# Side-chain requirements for a minibinder against a Roadblock/LAMTOR2 domain

A surface that mixes hydrophobic and polar groups sets a binder two tasks: it must cover the greasy side chains, and it must offer hydrogen-bond partners to the polar groups it shields from water. The Roadblock/LAMTOR2 domain-containing protein from Nitrososphaerota presents such a site, spread over a helical face and a neighbouring loop flanked by strands. All structures and outcomes described here are computational predictions, not laboratory measurements.

Target sequence: MSRPQADPETRKYKEKCNSILAISPRIRYAGIMNRFGRTLAGGLRKGVVPLLKQDEARNEYFIEATRNQLRKNFERSIGKTEYTFTENEKVKILTIASEEHFYYITMEKDTPANEVARIIEEARKLVR

Starting binder, 63 residues: GLRKLSKKSFKLYKDLFVILARAQGMTIKQAKDYIKEFAKQNDVDEENMKQLQKEVAEELKKN

A model of the two together, with the target as the first chain:
């Protein structure tokens, strides 16, 4: 049983995460974080074992949140960050910037490049 | 409940808040307010929040 979901905003975030997960069976995790890195909603694909412990994941999200804030210094010159893709040895990570949130989406390492491109395109449409 | 921060997490947050505050030209008050909102959003306990504020402020005063 997940934590109780009391308000419409939480349900909306959870539905969006489920929609992102549905884009591809290669997606491991989809989450939405506030500007400080707090998870507002998130879910692992059934059967996926997380690579990061809970505290490690919280720190990872805080790192991403801080990076987003720091990059605001360059928006006048290069525009707003739209998304970031990070290739790691064990996992592919997509973050999508939004006004007050960011999305954190992980994919299996062996996801083919054409599927990665499709996932990025489809996820960006859902975030819009 | 409210989070108690590990030593590792505390150091990470402190260092990044100092970097952020300097990069954005925050006053000490602005930095403390930012940390307060972070703590509220992330359910960080009051003791850790106040210690972060104190240590970040101390670092910012060095410049």
């Amino acid at each position: 049983m997940s934590r109780p979901q009391a308000d419409p905003e939480t349900r909306k975030y959870k539905e969006k995460c489920n929609s992102i997960l549905a884009i591809s069976p290669r997606i491991r995790y989809a989450g939405i974080m506030n500007r400080f890195g707090r998870t507002l909603a998130g879910g692992l694909r059934k059967g996926v074992v997380p690579l990061l412990k809970q505290d490690e994941a919280r720190n990872e999200y805080f790192i991403e949140a801080t990076r987003n804030q720091l990059r605001k210094n360059f928006e006048r010159s290069i525009g707003k960050t739209e998304y970031t893709f990070t290739e790691n040895e064990k996992v592919k990570i997509l973050t999508i910037a939004s006004e007050e949130h960011f999305y954190y989406i992980t994919m299996e390492k062996d996801t083919p490049a054409n599927e990665v491109a499709r996932i990025i395109e489809e996820a960006r449409k859902l975030v819009r | 409940g409210l989070r108690k921060l590990s030593k590792k997490s505390f150091k990470l947050y402190k260092d990044l808040f100092v970097i952020l505050a300097r990069a954005q030209g925050m006053t000490i008050k602005q930095a403390k307010d930012y940390i307060k909102e972070f703590a509220k959003q992330n359910d960080v306990d009051e003791e850790n929040m106040k210690q972060l504020q104190k240590e970040v402020a101390e670092e910012l005063k060095k410049n």

Each mutant is built from the template, meaning the best design so far, and its swaps are carried forward only if it improves on that design. Residues belong to the binder unless marked as the target's.

## 1. Y34T and Q41H

Y34 and Q41, in helix 2, both rest against target F36, and Q41 also hydrogen-bonds to target N34 and, through its backbone, target R38. Here Y34T with Q41H sharply lowers predicted binding. No reliable bound arrangement emerges. Poorer coverage of target F36 is a plausible cause, though neither swap can be singled out.

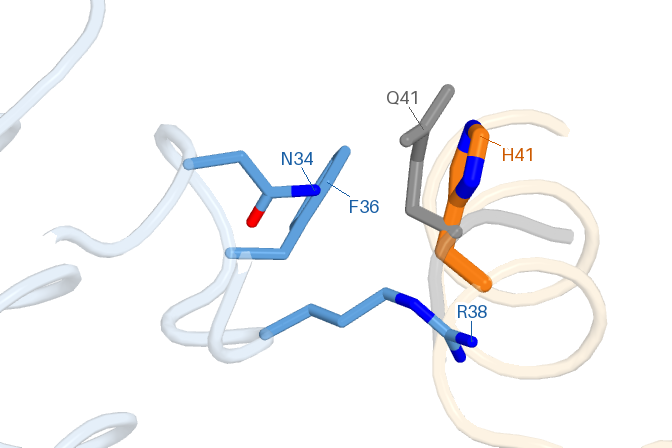
Q41H beside target N34, F36 and R38, with the old side chain gray, the new one orange and target residues blue. Each close-up shows one of several predicted models, with close polar atoms joined by dashes; the description keeps to bonds found in a majority of the models.

## 2. R3S and D43S

Loop residue R3 lies against the like-charged target R58, while D43, in another loop, forms a salt bridge with target R38. R3S with D43S leaves a binder predicted to be about equally good, and the template stands. Neither serine holds a steady contact, but N42 gains a hydrogen bond to target N34. Relief of repulsion may offset the lost bridge.

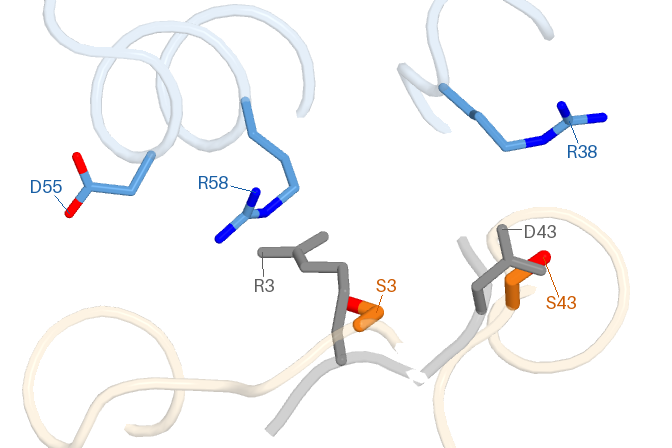
R3S and D43S with target R38, D55 and R58.

## 3. L16H and N42E

L16 in helix 1 nestles against target F62, I63 and T66, and N42 in helix 2 hydrogen-bonds to the backbone of target F36. After L16H and N42E, the binder is expected to lose affinity. H16 gives up target I63, and E42 bonds to the backbone of target R38 instead. Polarity in a hydrophobic patch, the displaced hydrogen bond, or both could be responsible.

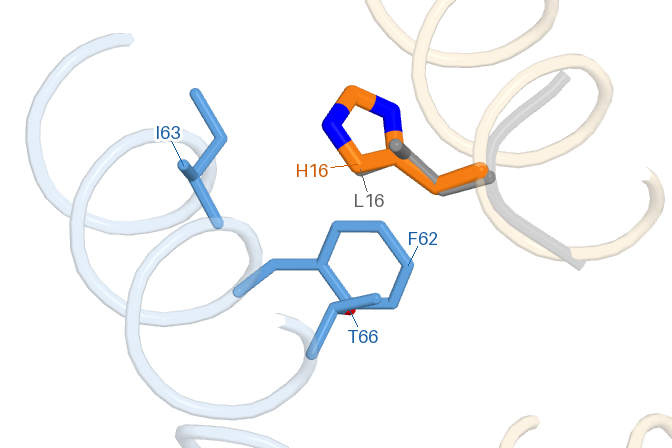
L16H with target F62, I63 and T66.

## 4. Y13L and L16F

Y13 in helix 1 hydrogen-bonds to target N59 and, like L16, leans on target F62. In terms of predicted binding, Y13L with L16F makes the mutant far inferior to the template. Its placement on the target becomes uncertain. Leucine lacks the tyrosine hydroxyl, and phenylalanine may fit poorly in the space L16 fills.

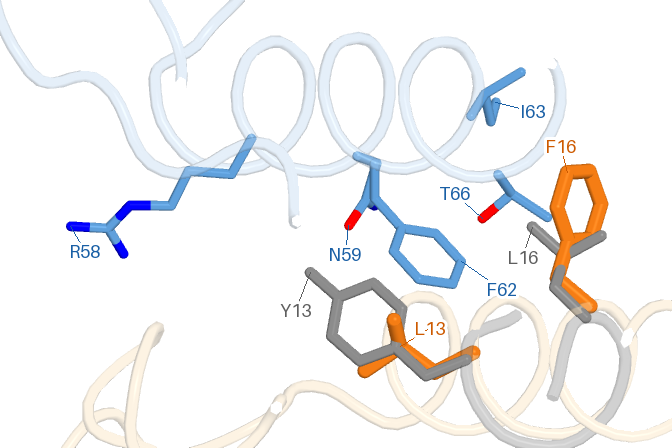
L16F and Y13L with target R58, N59, F62, I63 and T66.

## 5. N42Q and D45T

N42 bonds to the backbone of target F36, whereas loop residue D45 has no lasting partner on the target. The prediction places N42Q with D45T above the template, and both swaps are kept. Q42 bonds to the backbones of target F36 and G37, while T45 stays out of contact. The longer amide probably reaches the target loop more easily, although an indirect contribution from T45 remains possible.

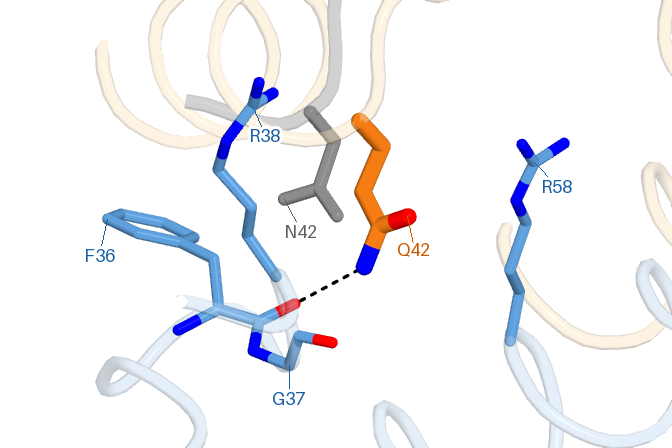
N42Q with target F36, G37, R38 and R58.

## 6. F17V and F38V

F17 in helix 1 touches target F62, and F38 in helix 2 touches target F36 and F62. Here F17V with F38V raises predicted binding, giving a new template. V38 retains both contacts, V17 only grazes target F62, and Y13 loses its bond to target N59. These contacts do not explain the gain, but smaller side chains may ease crowding around the target's rings.

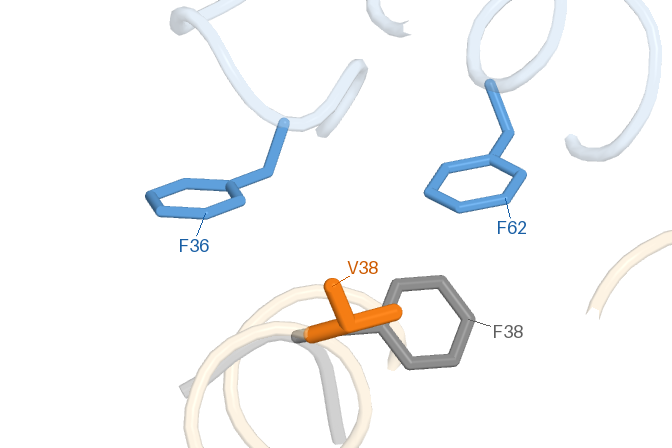
F38V with target F36 and F62.

## 7. L16F and Q41W

L16 covers target F62, I63 and T66, while Q41 engages target N34, F36 and R38. L16F with Q41W leaves a much weaker binder in the prediction. F16 loses target F62, and W41 lies against target F36 and R38 without bonding to target N34. Either ring may be too bulky for its site.

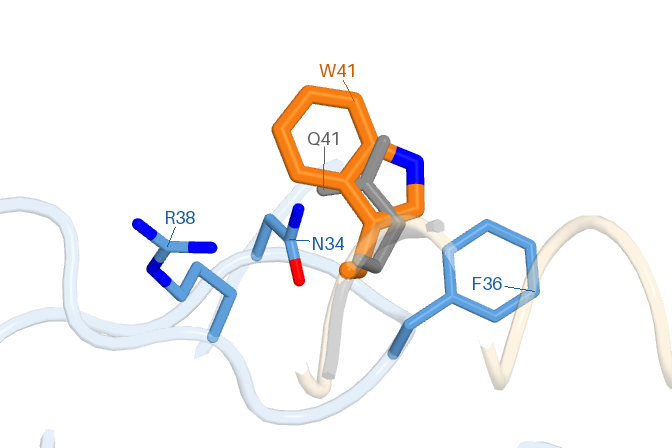
Q41W with target N34, F36 and R38.

## 8. L12P and D43T

L12 in helix 1 sits against target N59 and I63, and D43 pairs with target R38. After L12P and D43T, the binder shows a large loss in computed affinity. The complex cannot be modelled with confidence. Proline probably disrupts helix 1, and threonine also removes the charge needed for the salt bridge.

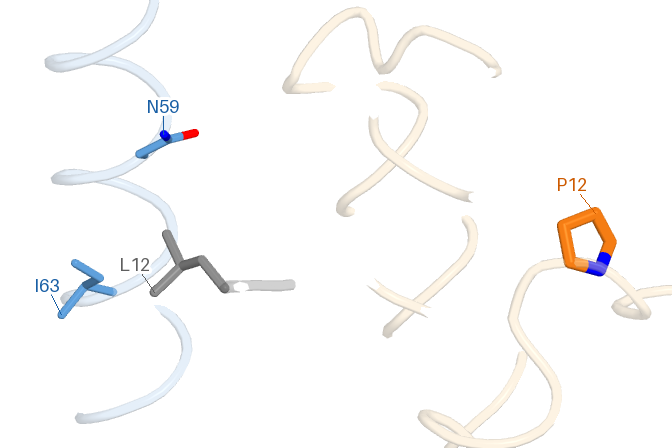
L12P laid onto the earlier design's pose, with target N59 and I63.

## 9. L12H and V38M

L12 contacts target N59 and I63, and V38 contacts target F36 and F62. For binding the target, L12H with V38M is predicted to be inferior to the template. Both new residues keep these partners, and H12 and Y13 each gain a hydrogen bond to target N59. The contacts therefore leave the decline unexplained, though burying histidine or accommodating methionine may carry a cost.

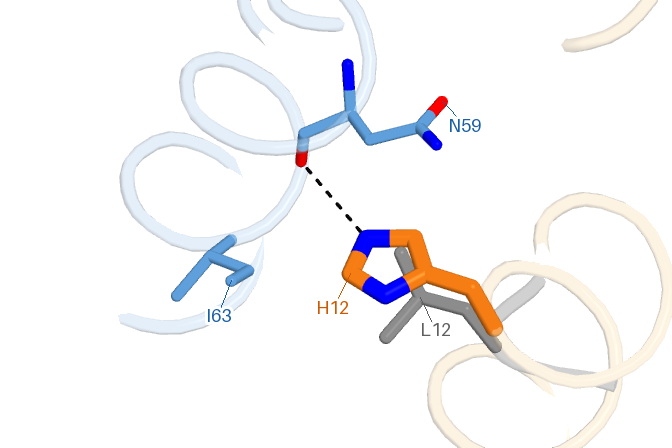
L12H with target N59 and I63.

## 10. E37K and V38F

E37 in helix 2 rests on target F36, and its neighbour V38 on target F36 and F62. Computed binding puts E37K with V38F far below the template. Those contacts persist, and Y13 regains its bond to target N59, so no missing interaction accounts for the drop. Renewed crowding at position 38 or the charge reversal could be at fault.

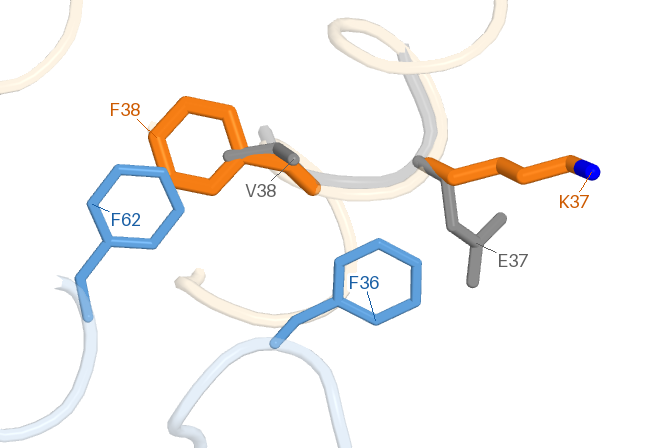
V38F and E37K with target F36 and F62.

## 11. R3S and Q41E

R3, still beside target R58, now forms a salt bridge with target D55 and a hydrogen bond with target N59. Q41 engages target N34, F36 and R38. Here R3S with Q41E greatly lowers predicted binding. S3 bonds only to target R58, and E41 loses the backbone bond to target R38. R3S seems tolerated in mutant 2, which casts suspicion on E41, but the arginine has more to lose in this template.

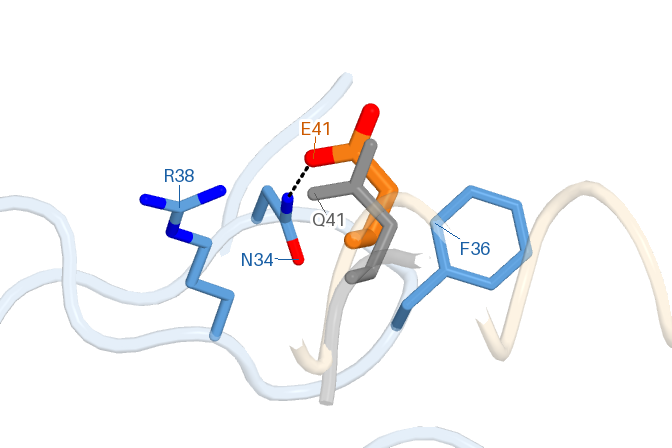
Q41E with target N34, F36 and R38.

## 12. V44I

V44, in the loop after helix 2, makes no persistent contact with the target. V44I leaves a binder predicted to be stronger, and it becomes the template. I44 likewise stays off the target, although Y13 recovers its bond to target N59. The benefit is presumably indirect, perhaps arising from better packing within the binder.

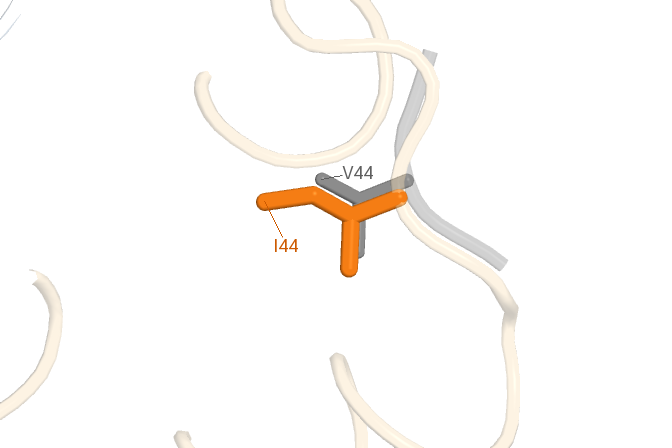
V44I, with no target residue close enough to be drawn.

## 13. Q42D

Q42 hydrogen-bonds to the backbone of target F36. After Q42D, the binder is expected to lose much of its affinity. D42 merely brushes target R38 and R58, and the bond from Y13 to target N59 disappears. Aspartate is shorter and cannot donate a hydrogen bond to a backbone carbonyl. As glutamate also loses this bond in mutant 3, the site appears to need a donor despite the nearby arginines.

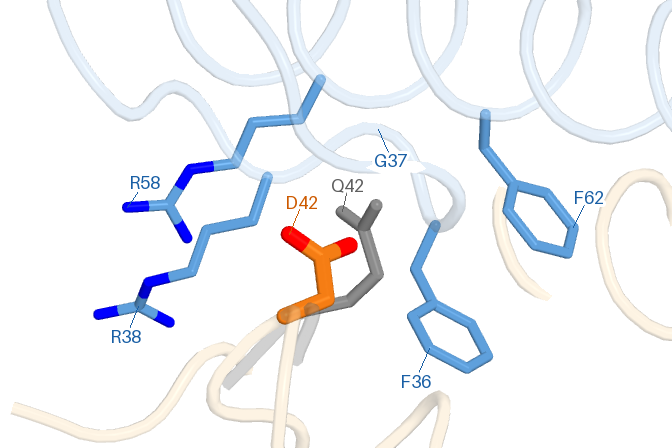
Q42D with target F36, G37, R38, R58 and F62.

## 14. V38Y and Q41M

V38 now touches only target F62, while Q41 still engages target N34, F36 and R38. In modelled binding, V38Y with Q41M is far inferior to the template. Y38 reaches target F36 and F62, but M41 loses the bond to target N34, and R3 its bond to target N59. Gains elsewhere, including a salt bridge from E37 to target R35, apparently cannot make up for the added bulk or the missing amide.

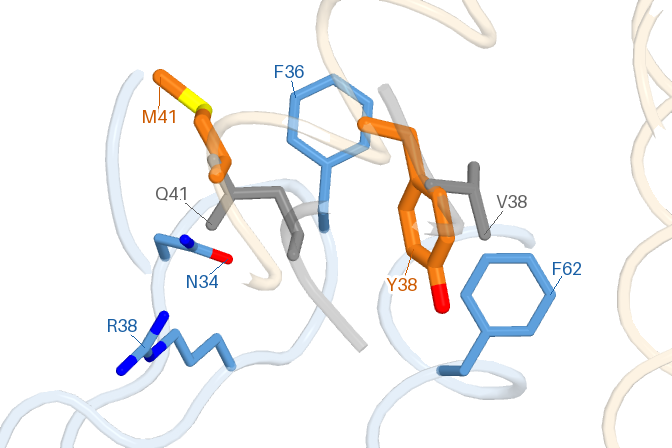
Q41M and V38Y with target N34, F36, R38 and F62.

## 15. L12M

L12 lies against target N59 and I63. The prediction places L12M roughly level with the template, so leucine stays. M12 touches the same residues, suggesting that another helix-compatible hydrophobic chain of similar size can do the job.

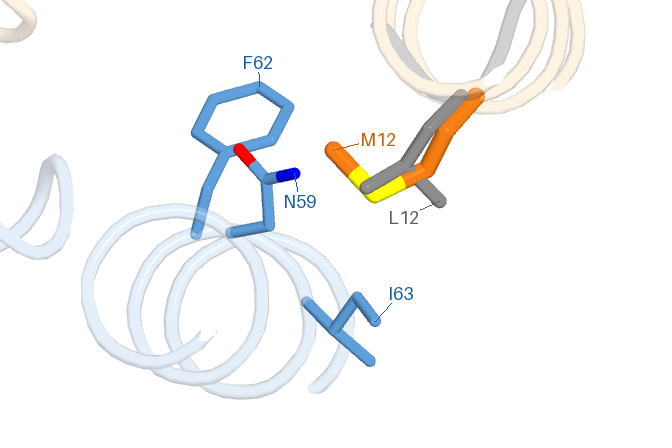
L12M with target N59, F62 and I63.

## 16. S9L

S9 in helix 1 hydrogen-bonds to target N59. Here S9L lowers predicted binding steeply. L9 presses against target N59 but cannot bond to it, probably shielding a polar amide while depriving it of a partner.

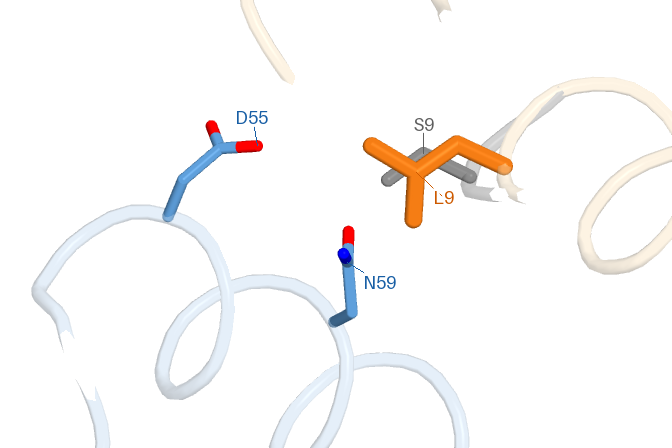
S9L with target D55 and N59.

## What the target asks of a binder

The best design is mutant 12, which carries F17V, F38V, N42Q, V44I and D45T. It is predicted to bind far better than the starting design, and its interface is modelled with confidence.

Final sequence: GLRKLSKKSFKLYKDLVVILARAQGMTIKQAKDYIKEVAKQQDITEENMKQLQKEVAEELKKN

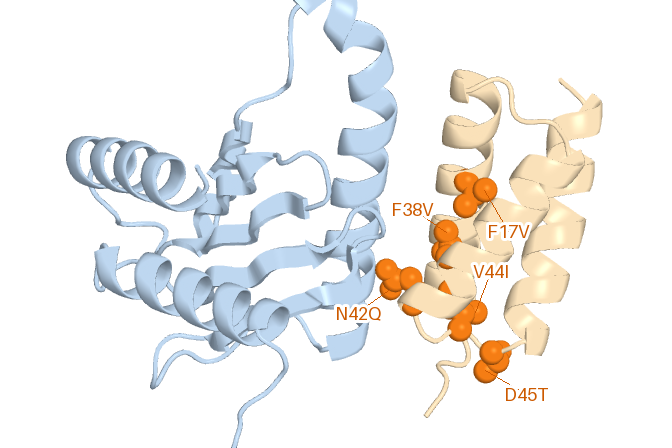
The whole final complex, with the target pale blue, the binder pale orange and side chains that differ from the start as orange spheres.

Along helix 1, the predictions favor aliphatic side chains at positions 12, 16, 19 and 20, covering target F62, I63, T66 and L70. Leucine and methionine serve about equally at 12. Target N59 calls for polar partners, supplied by S9, Y13 and R3, with the clearest evidence at position 9.

Along helix 2, Y34, E37 and Q41 cover target F36. The predictions favor glutamine at both 41 and 42, bonding to target N34 and the backbone of target F36 respectively. They also prefer valines to phenylalanines at 17 and 38, taken as a pair, and isoleucine at 44, off the interface. At the edges, R3 pairs with target D55, and D43 with target R38 and R58, although neither is tested alone.

The clearest things to avoid are aspartate at 42 and leucine at 9. Proline or histidine at 12, histidine or phenylalanine at 16, larger residues at 38 and the tested replacements of Q41 all accompany weaker predicted binding, but only in paired swaps, so their individual costs remain uncertain.